# Fitting a nanobody to a nucleotide hydrolase pocket

The site on the oxidized purine nucleoside triphosphate hydrolase from the Patescibacteria group mixes aromatic and aliphatic surfaces with acids, lysines and polar loops. A binder has to cover the greasy parts without leaving charges buried and unpaired. Every structure, contact and binding outcome here comes from computational prediction, and none is measured.

Target sequence: MTRKQLTLCIIHEHPRVLLGMKKRGFGEGRWNGFGGKVDAGETIEDAARREVLEECGVSVGELKKRGVLEFSFERNPEEILEVHIFKAEHFEGTPEETEEMKPEWFTVASIPYTEMWPDDIHWMPLFFAGKCFKGSFHFGEGDTILKSALEEIPEE

Starting nanobody: QVQLVESGGGMVQPGGSLRLSCAASGFTFSYYYMSWVRRAPGKGPEWVSSIGSNGGRTLYADSVKGRFTISRDNAKNTLYLQMNSLKPEDTALYYCAKEGLRDQNDFDDWGQGTQVTVSS

The predicted pose of the binder on its target:
């Protein structure tokens, strides 16, 4: 059983949110926040900042931890993804398309949940309401959610 | 333990062809998107091509479109790259790479690479 620590940063300047279209690989064709694996010797927050810069060309400073989600897949029982969710309310630079992601602005009301991972519609409303949360999602064939848990937690 | 072993590299004249193979073990090959990545002398890694878990979706870097074909055989746990019309610019160490699952915008594991040298 391997547990991988990852980051996911959502840039939210209410009422707009910056999402990226994943251009290749697993999950391509879906909108998501920006993030990836935490490297050896790197803090989780430093990894989050690094991934935002790499994927859409902007620098974020202050990060607000919003939650932790665990993802697992029925057909890949040896891995659990532990994803640390951050909000960034400010950034420097201009979002730019990279090899991996094409960034675009949405309003919170116009977020295209049907073009995103199926768990997002469950936890992102908590995120936009300013809540902190933890949860887990277990995916089966066709990215169907087989099991899930999600709960609001006190802000740290 | 994930293992990715590339083979099929070599020296070839411009305009020639090579077929790379990557033998995979230590994970369920059919679950993962797989990629070829190359590193030319003095440069960082450059993504070349990706293929979806069932082989139906393929993507190519603009520099190789029309010349390279990625394929996979899930029964043999093997990834392939057919390289035609090779150019000196294609000279590089070619790696087989296992892509991460969701929210991983990077590669999990890499092979040791196989050298392709295209020289006139």
């Amino acid at each position: 059983m391997t547990r991988k620590q990852l980051t996911l940063c959502i840039i939210h300047e209410h009422p707009r949110v910056l999402l990226g279209m994943k251009k290749r690989g697993f999950g391509e064709g879906r909108w998501n926040g920006f993030g990836g694996k935490v490297d050896a010797g790197e803090t989780i927050e430093d990894a989050a900042r690094r991934e935002v810069l790499e994927e859409c060309g902007v620098s974020v400073g202050e990060l607000k931890k919003r939650g932790v989600l665990e993802f697992s897949f029925e057909r890949n029982p040896e891995e659990i993804l532990e994803v640390h969710i951050f909000k960034a309310e400010h950034f420097e630079g201009t979002p730019e398309e990279t090899e991996e992601m094409k960034p675009e602005w949405f309003t919170v009301a116009s977020i295209p949940y049907t073009e995103m991972w199926p768990d997002d519609i469950h936890w992102m409303p908590l995120f936009f309401a300013g809540k902190c949360f933890k949860g887990s999602f277990h995916f089966g064939e066709g990215d169907t959610i087989l099991k899930s848990a999600l709960e609001e937690i006190p802000e740290e | 333990q994930v293992q990715l072993v590339e083979s099929g590299g070599g020296m070839v004249q411009p305009g020639g062809s090579l077929r790379l193979s990557c033998a995979a073990s230590g994970f369920t090959f059919s679950y993962y998107y797989m990629s070829w990545v190359r590193r030319a002398p003095g440069k960082g890694p450059e993504w070349v091509s990706s293929i979806g878990s069932n082989g139906g979706r393929t993507l190519y870097a603009d520099s190789v479109k029309g010349r390279f074909t990625i394929s996979r055989d899930n029964a043999k746990n093997t990834l392939y790259l057919q390289m035609n019309s090779l150019k000196p610019e294609d000279t590089a160490l070619y790696y087989c790479a296992k892509e991460g699952l969701r929210d991983q915008n990077d590669f999990d594991d890499w092979g040791q690479g196989t050298q392709v040298t295209v020289s006139s």

Residues are numbered sequentially along each chain, not by an antibody scheme. Each round makes its replacements on the baseline, the best design so far.

## CDR1 and CDR3 along the rim

Round 1. Binding-wise, the Tyr31→Phe and Gly100→Lys variant is predicted to be impaired. In the baseline, Tyr31 lies against target Arg75 and Asn76 and hydrogen-bonds to the Arg75 backbone, while Gly100 grazes target Phe26. The variant has no reliable pose, so the lost hydroxyl cannot be weighed against the added bulk and charge. Neither replacement is kept.

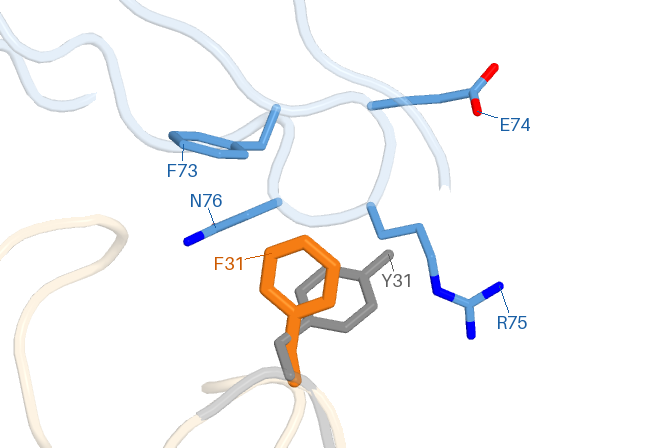
Binder Tyr31→Phe, laid onto the earlier pose near target Phe73, Arg75 and Asn76, with the old side chain gray, the new one orange and target residues blue. Dashes in these pictures mark polar contacts in a single prediction; the text follows the consensus of the predictions, so the two can differ.

Round 2. With Tyr33→Leu and Asp108→Tyr in place, the binder underperforms the baseline in the prediction. Its Tyr33 covers target Gly25 and Phe26, and its Asp108 forms salt bridges with target Lys4 and Lys37, although it also sits near target Glu79. No dependable pose emerges. Giving up the lysine pairing or the flat ring may cost more than relief from the nearby acid returns.

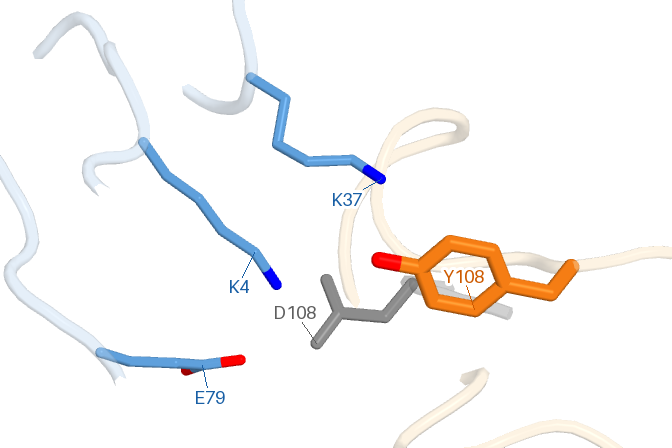
Binder Asp108→Tyr, laid onto the earlier pose beside target Lys4, Lys37 and Glu79.

Round 3. Thr28→Asn and Leu101→Phe are evaluated for their effect on binding, and the computed call is unfavorable. Binder Thr28 only brushes target Arg75, whereas Leu101 nestles among target Phe26, Phe73 and Asn76. A rigid ring might crowd that space, but the variant's placement is too uncertain to show it.

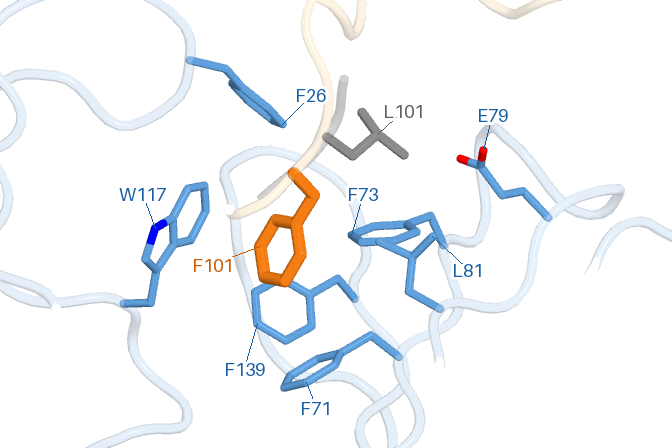
Binder Leu101→Phe among target Phe26, Phe71, Phe73 and Leu81.

Round 4. Tyr32→Ala in CDR1 and Lys98→Ile in CDR3 weaken predicted binding. Removing binder Lys98 should ease repulsion from target Lys4, but alanine gives up both the packing and the hydrogen bond that Tyr32 offers target Asn76. That loss may dominate, though there is no trustworthy pose to check. The starting design remains the baseline.

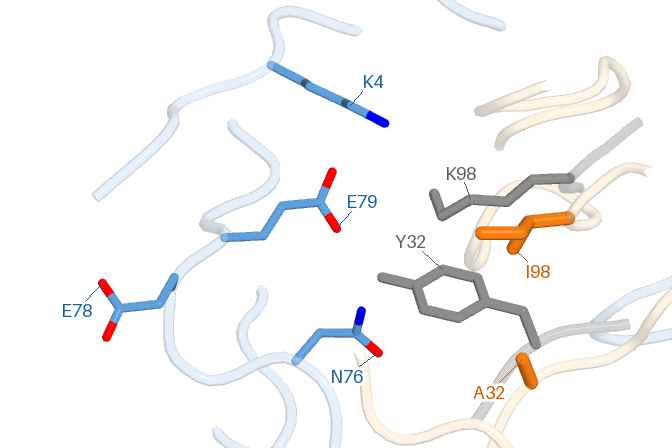
Binder Tyr32→Ala and Lys98→Ile near target Lys4, Asn76 and Glu79.

## The CDR3 tip in the pocket

Round 5. Given Arg102→Tyr and Asp108→Ala, modelled binding drops. Binder Arg102 rests against target Phe26, Phe71, Phe73 and Trp117 and pairs with Asp119 and Asp120, a natural setting for a flat, positive guanidinium group. Tyrosine cannot form those salt bridges, and alanine cannot replace Asp108's bridges to the target lysines. Either loss could explain why the variant finds no convincing pose.

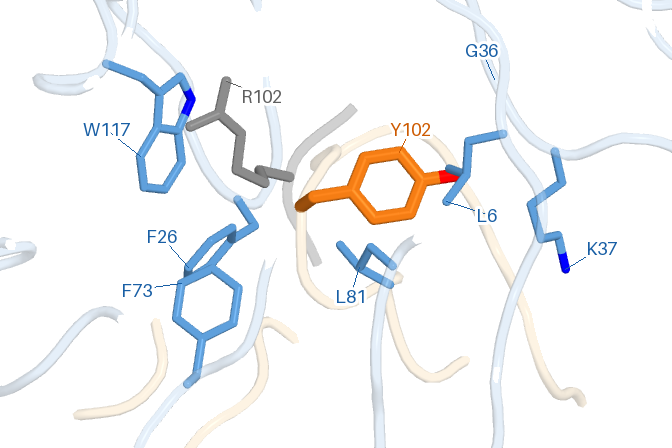
Binder Arg102→Tyr, laid onto the earlier pose near target Phe26, Phe73 and Trp117.

Round 6. The model says Leu101→Phe with Asp103→Tyr leaves the interface about as strong as before. Binder Asp103 offers only a hydrogen bond to target Asn32, whereas Tyr103 contacts target Leu8, Asn32, Phe71 and Val83 and hydrogen-bonds to Asp120. Phe101 keeps target Phe26 and Phe73 but loses Asn76. A gain at one position may offset a cost at the other, and the pair is not adopted.

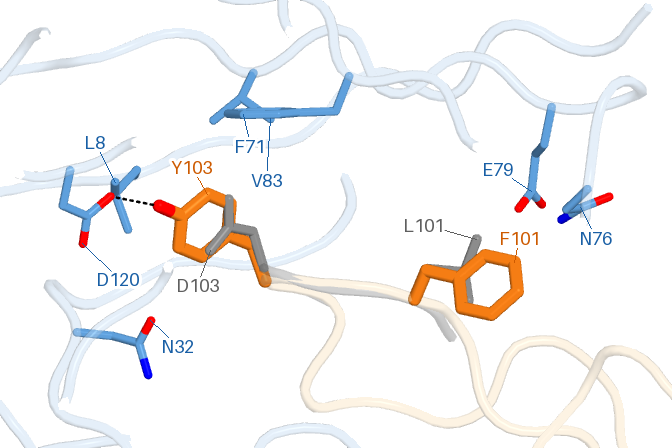
Binder Asp103→Tyr and Leu101→Phe with target Leu8, Asn32, Phe71, Asn76, Val83 and Asp120.

Round 7. The Phe27→Tyr and Asp103→Gly variant is essentially unchanged in predicted binding. Binder position 27 makes no lasting contact with either ring. Gly103 loses the hydrogen bond to target Asn32 and only skims Gly35 and Gly36, while binder Leu101 picks up target Glu79. The aspartate appears to contribute little, and the baseline stands.

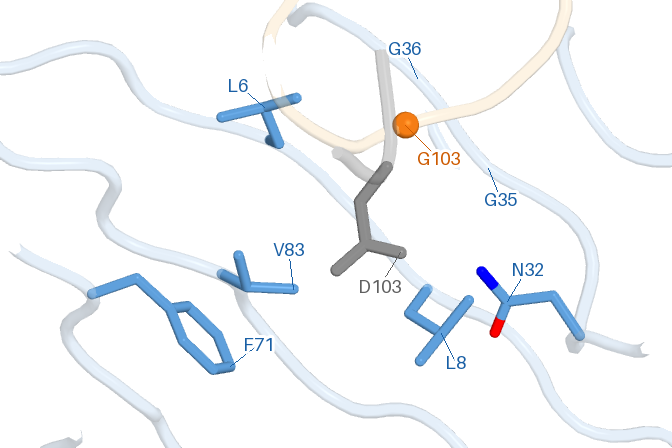
Binder Asp103→Gly near target Asn32, Gly35 and Gly36.

Round 8. With Gly52→Ser and Asp103→Tyr in place, the binder is predicted to outperform the baseline by a wide margin. Tyr103 trades the aspartate's hydrogen bond for packing against target Leu8, Asn32 and Val83. Binder Leu101 also reaches target Glu79, and Gln104 gains a hydrogen bond to target Lys4. Position 52 has no steady contact before or after. Filling a largely hydrophobic recess with a ring is the likelier explanation, but an indirect effect of the serine cannot be excluded. Both replacements enter the baseline.

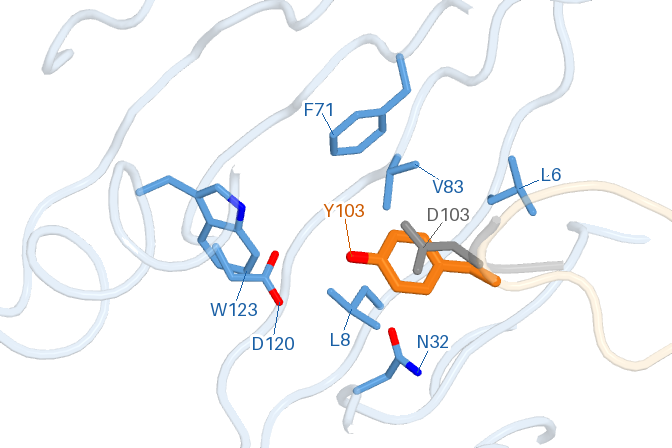
Binder Asp103→Tyr among target Leu8, Asn32, Phe71 and Val83.

Round 9. For Arg102→Tyr with Phe107→Ser, the computed call is unfavorable. Tyr102 meets target Phe26, Phe73, Trp117 and Phe139 and hydrogen-bonds to Asp143, but the salt bridges to Asp119 and Asp120 disappear. Ser107 loses a faint contact with target Lys37. Binder Tyr103 gains target Trp117 and Asp119, while Gln104 and Asn105 lose their hydrogen bonds to target Lys4 and Lys22, respectively. The new aromatic contacts seem a poor exchange for the lost polar pairings.

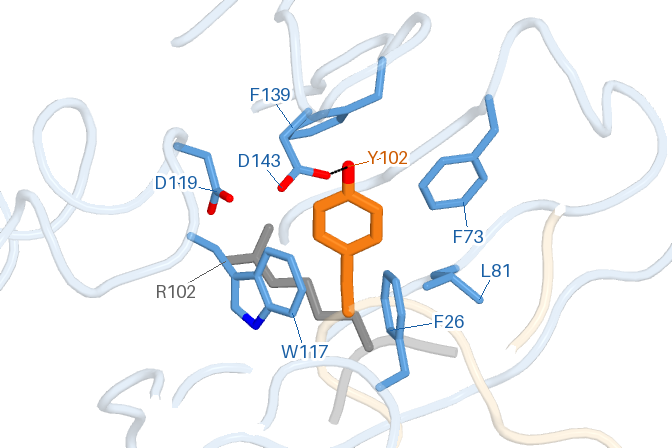
Binder Arg102→Tyr with target Phe26, Trp117, Asp119, Phe139 and Asp143.

## CDR3 between the aromatic wall and the strands

Round 10. Tyr33→Phe in CDR1 and Leu101→Phe in CDR3 greatly weaken predicted binding. In the baseline, both binder residues touch target Phe26, with Tyr33 also on Gly25 and Leu101 on Phe73, Asn76 and Glu79. The variant cannot be placed reliably. Crowding around this shared surface is plausible, although the missing hydroxyl may matter too.

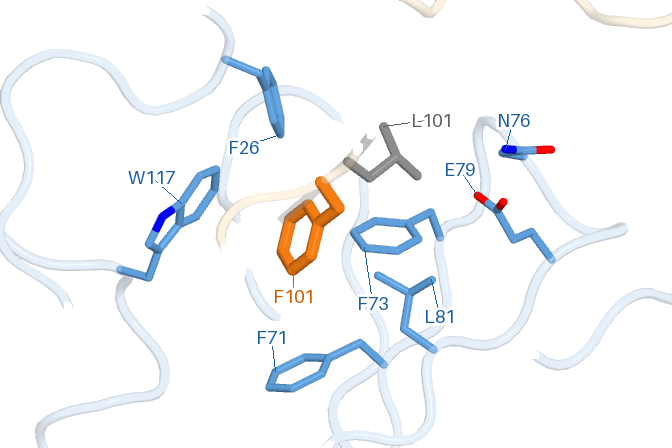
Binder Leu101→Phe near target Phe26, Phe73, Asn76 and Glu79.

Round 11. Given Ser52→Arg and Leu101→Phe, expected binding drops sharply. Binder Ser52 has no steady contact to lose, but arginine adds length and charge, and the ring again replaces a leucine seated against target Phe26 and Phe73. No credible pose results. Phe101 fails to improve the design with any of these partners, which casts suspicion on it without isolating it.

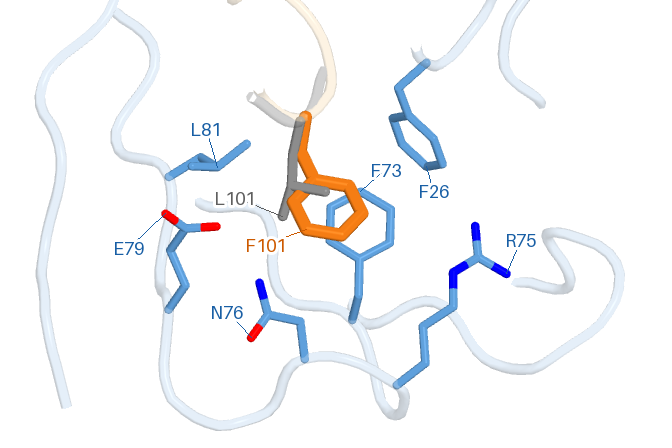
Binder Leu101→Phe beside target Phe26, Phe73, Arg75 and Leu81.

Round 12. The model says Tyr103→Glu with Gln104→Tyr severely weakens the interface. The pose shifts, and Tyr104 takes over the patch of target Leu8, Asn32 and Val83, abandoning the glutamine's contacts with Lys4, Leu6 and Lys37. Glu103 hydrogen-bonds to target Lys22, Asn32 and Trp117, and binder Leu101 leaves target Phe26, Asn76 and Glu79. Supplying the ring from the neighboring position apparently pulls the loop out of register. The round 8 design remains the baseline.

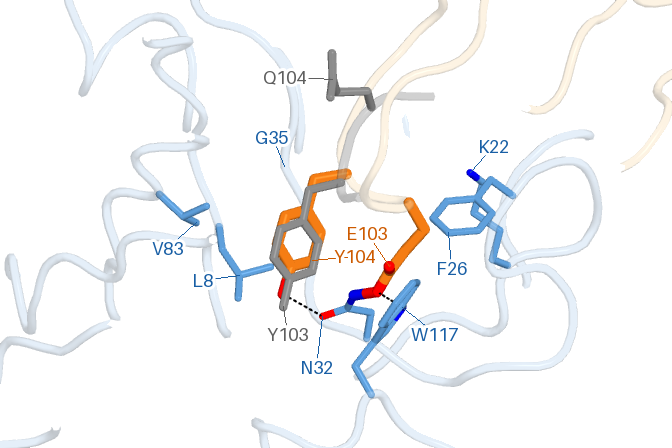
Binder Tyr103→Glu and Gln104→Tyr with target Leu8, Lys22, Asn32, Val83 and Trp117.

Round 13. Binding-wise, the Leu101→Ala and Tyr103→Phe variant is predicted to be improved. Ala101 exchanges the leucine's contacts for target Leu81. Phe103 settles against target Leu6, Leu8, Phe71 and Val83, and its backbone hydrogen-bonds to that of Gly36. Binder Arg102 gains target Phe26, Asn105 gains target Met101, and Asp106 escapes the like charge of target Glu100, though hydrogen bonds to target Glu79 and Lys22 are lost. A smaller residue at 101 may let the loop seat better, but the effects are not separated. Both replacements are carried forward.

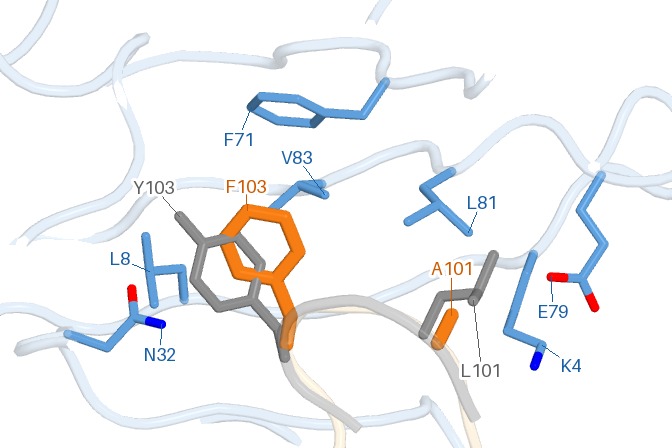
Binder Tyr103→Phe and Leu101→Ala among target Leu8, Phe71, Leu81 and Val83.

## CDR1 and the target loop around Asn76

Round 14. With Tyr31→Leu and Tyr33→Phe in place, the modelled binder underperforms the baseline. Its Tyr31 lies along target Asn76, Pro77 and Glu78, whereas Leu31 touches Arg75 and Asn76. Phe33 keeps target Phe26 and adds Gly25, and binder Tyr32 gains a hydrogen bond to target Asn76. These contacts do not clearly explain the decline; the ring at 31 or the hydroxyl at 33 may be missed.

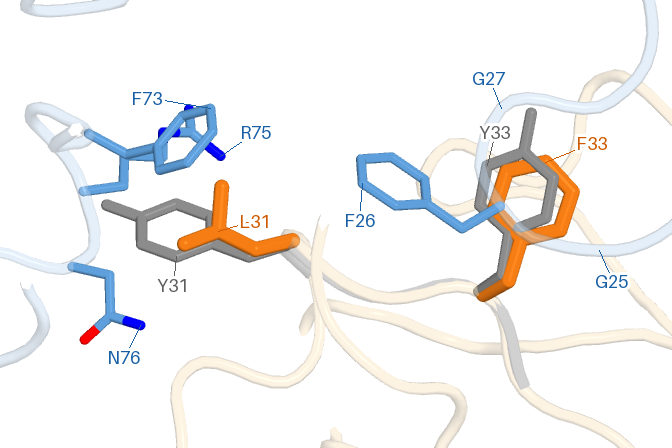
Binder Tyr31→Leu and Tyr33→Phe near target Gly25, Phe26, Arg75 and Asn76, with the old binder laid onto the new pose.

Round 15. Thr28→Tyr and Tyr31→Arg are evaluated together, and the prediction is unfavorable. Tyr28 loses the threonine's hydrogen bond to target Glu78 and hardly reaches that residue. Arg31 leaves target Asn76, Pro77 and Glu78 to lie against Arg75 and bond to its backbone. Binder Tyr32 gains a bond to target Asn76, while Asn105 loses target Met101. Thinner coverage of the loop and the closeness of like charges are both possible costs.

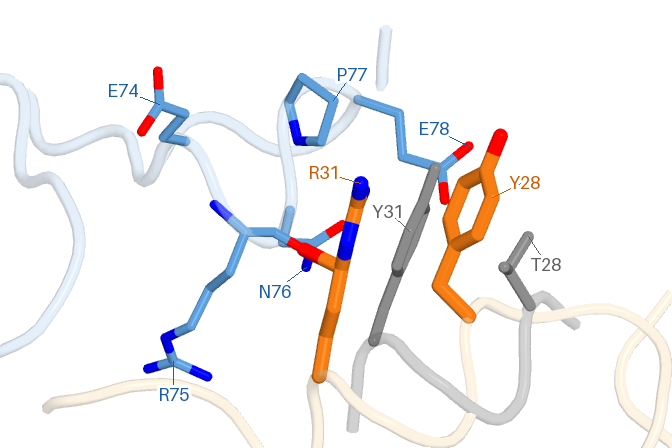
Binder Tyr31→Arg and Thr28→Tyr along target Arg75, Asn76, Pro77 and Glu78.

Round 16. Tyr31→Phe in CDR1 and Phe103→Tyr in CDR3 strengthen predicted binding. Phe31 moves off target Pro77 and Glu78 to sit against Phe73, Arg75 and Asn76. New hydrogen bonds link binder Thr28 to target Asn76, and binder Tyr32 to target Asn76 and Glu79. Tyr103 keeps target Leu8 and Val83 and regains Asn32, giving up Leu6, Phe71 and the Gly36 bond. A better-seated CDR1 may account for the gain, though neither replacement is isolated. Both are kept, and the result suggests that round 1 suffers from Lys100 or its different background.

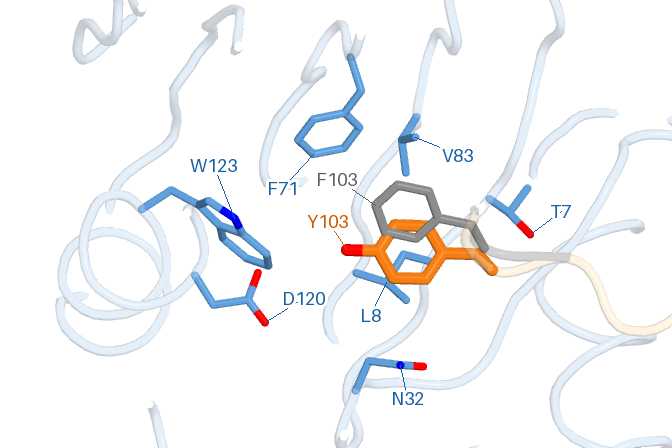
Binder Phe103→Tyr among target Leu8, Asn32, Val83 and Asp120.

Round 17. Given Tyr32→Phe and Gly100→Asn, computed binding drops steeply. Phenylalanine lacks the hydroxyl of binder Tyr32, which hydrogen-bonds to target Asn76 and Glu79. Binder Gly100 scarcely meets target Phe26, but it may allow a tight fit or a backbone turn that a side chain disturbs. Without a reliable pose, both explanations remain open.

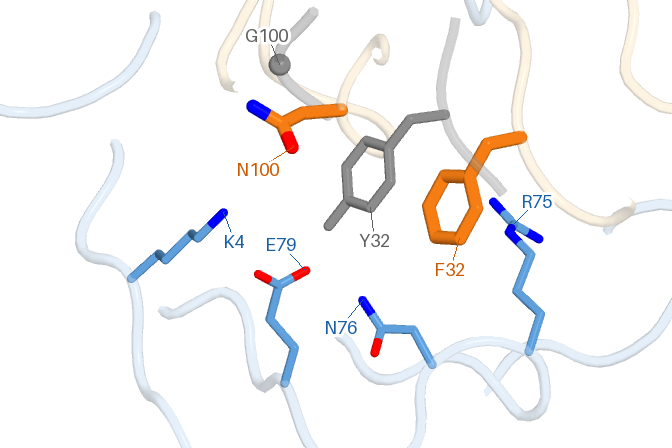
Binder Tyr32→Phe and Gly100→Asn near target Lys4, Asn76 and Glu79.

Round 18. The model says Tyr32→Leu with Arg57→His weakens the interface. Leu32 keeps none of the tyrosine's hold on target Asn76 and Glu79, and binder Thr28 also loses its bond to Asn76. His57, shorter and mostly neutral, only grazes target Glu28, where arginine forms a salt bridge. A new contact between binder Gln104 and target Gly36 apparently does not compensate, and the baseline stays.

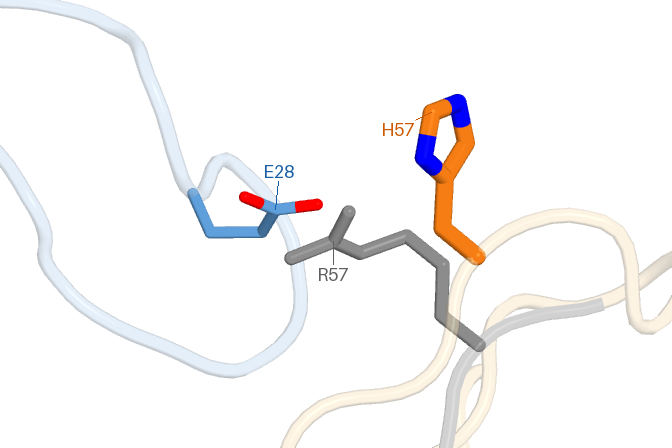
Binder Arg57→His beside target Glu28.

## The interface as a whole

The best design is that of round 16, which differs from the start by Tyr31→Phe, Gly52→Ser, Leu101→Ala and Asp103→Tyr. It is predicted to be far better than the starting nanobody, with moderate confidence in the modelled interface.

Final nanobody: QVQLVESGGGMVQPGGSLRLSCAASGFTFSFYYMSWVRRAPGKGPEWVSSISSNGGRTLYADSVKGRFTISRDNAKNTLYLQMNSLKPEDTALYYCAKEGARYQNDFDDWGQGTQVTVSS

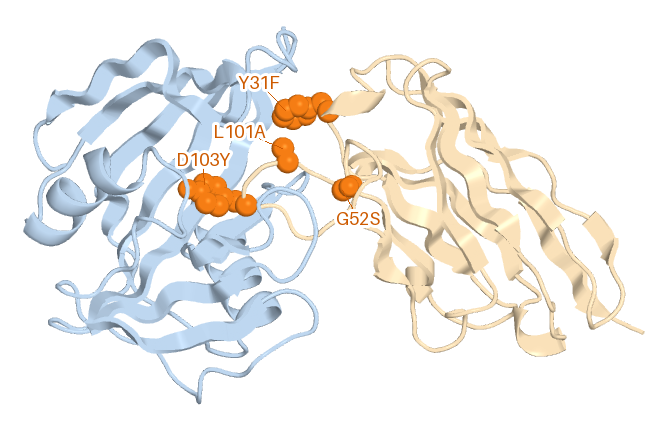
The final complex, with the target pale blue, the binder pale orange and the side chains that differ from the start as orange spheres.

In the pocket, the predictions favor arginine at binder position 102, where it joins target Phe71 and Trp117 with Asp119 and Asp120. They favor tyrosine or phenylalanine at 103, against target Leu8 and Val83, with a small alanine at 101. Around this core, the preferred design keeps binder Gln104 and Asp108 facing target Lys4 and Lys37, and Asn105 bonded to target Glu55.

At the rim, they favor a ring at binder position 31 and hydrogen bonding from Thr28 and Tyr32 to the target loop around Asn76. Binder Tyr33 stays on target Phe26, and Arg57 stays paired with target Glu28. Ser52 is carried along without an evident contact.

The predictions argue against phenylalanine at binder position 101, lysine or asparagine in place of Gly100, moving the pocket ring from 103 to 104, replacing Tyr32 or Tyr33, and removing the salt bridges. Because every round changes a pair of residues, each of these single-position preferences remains an inference.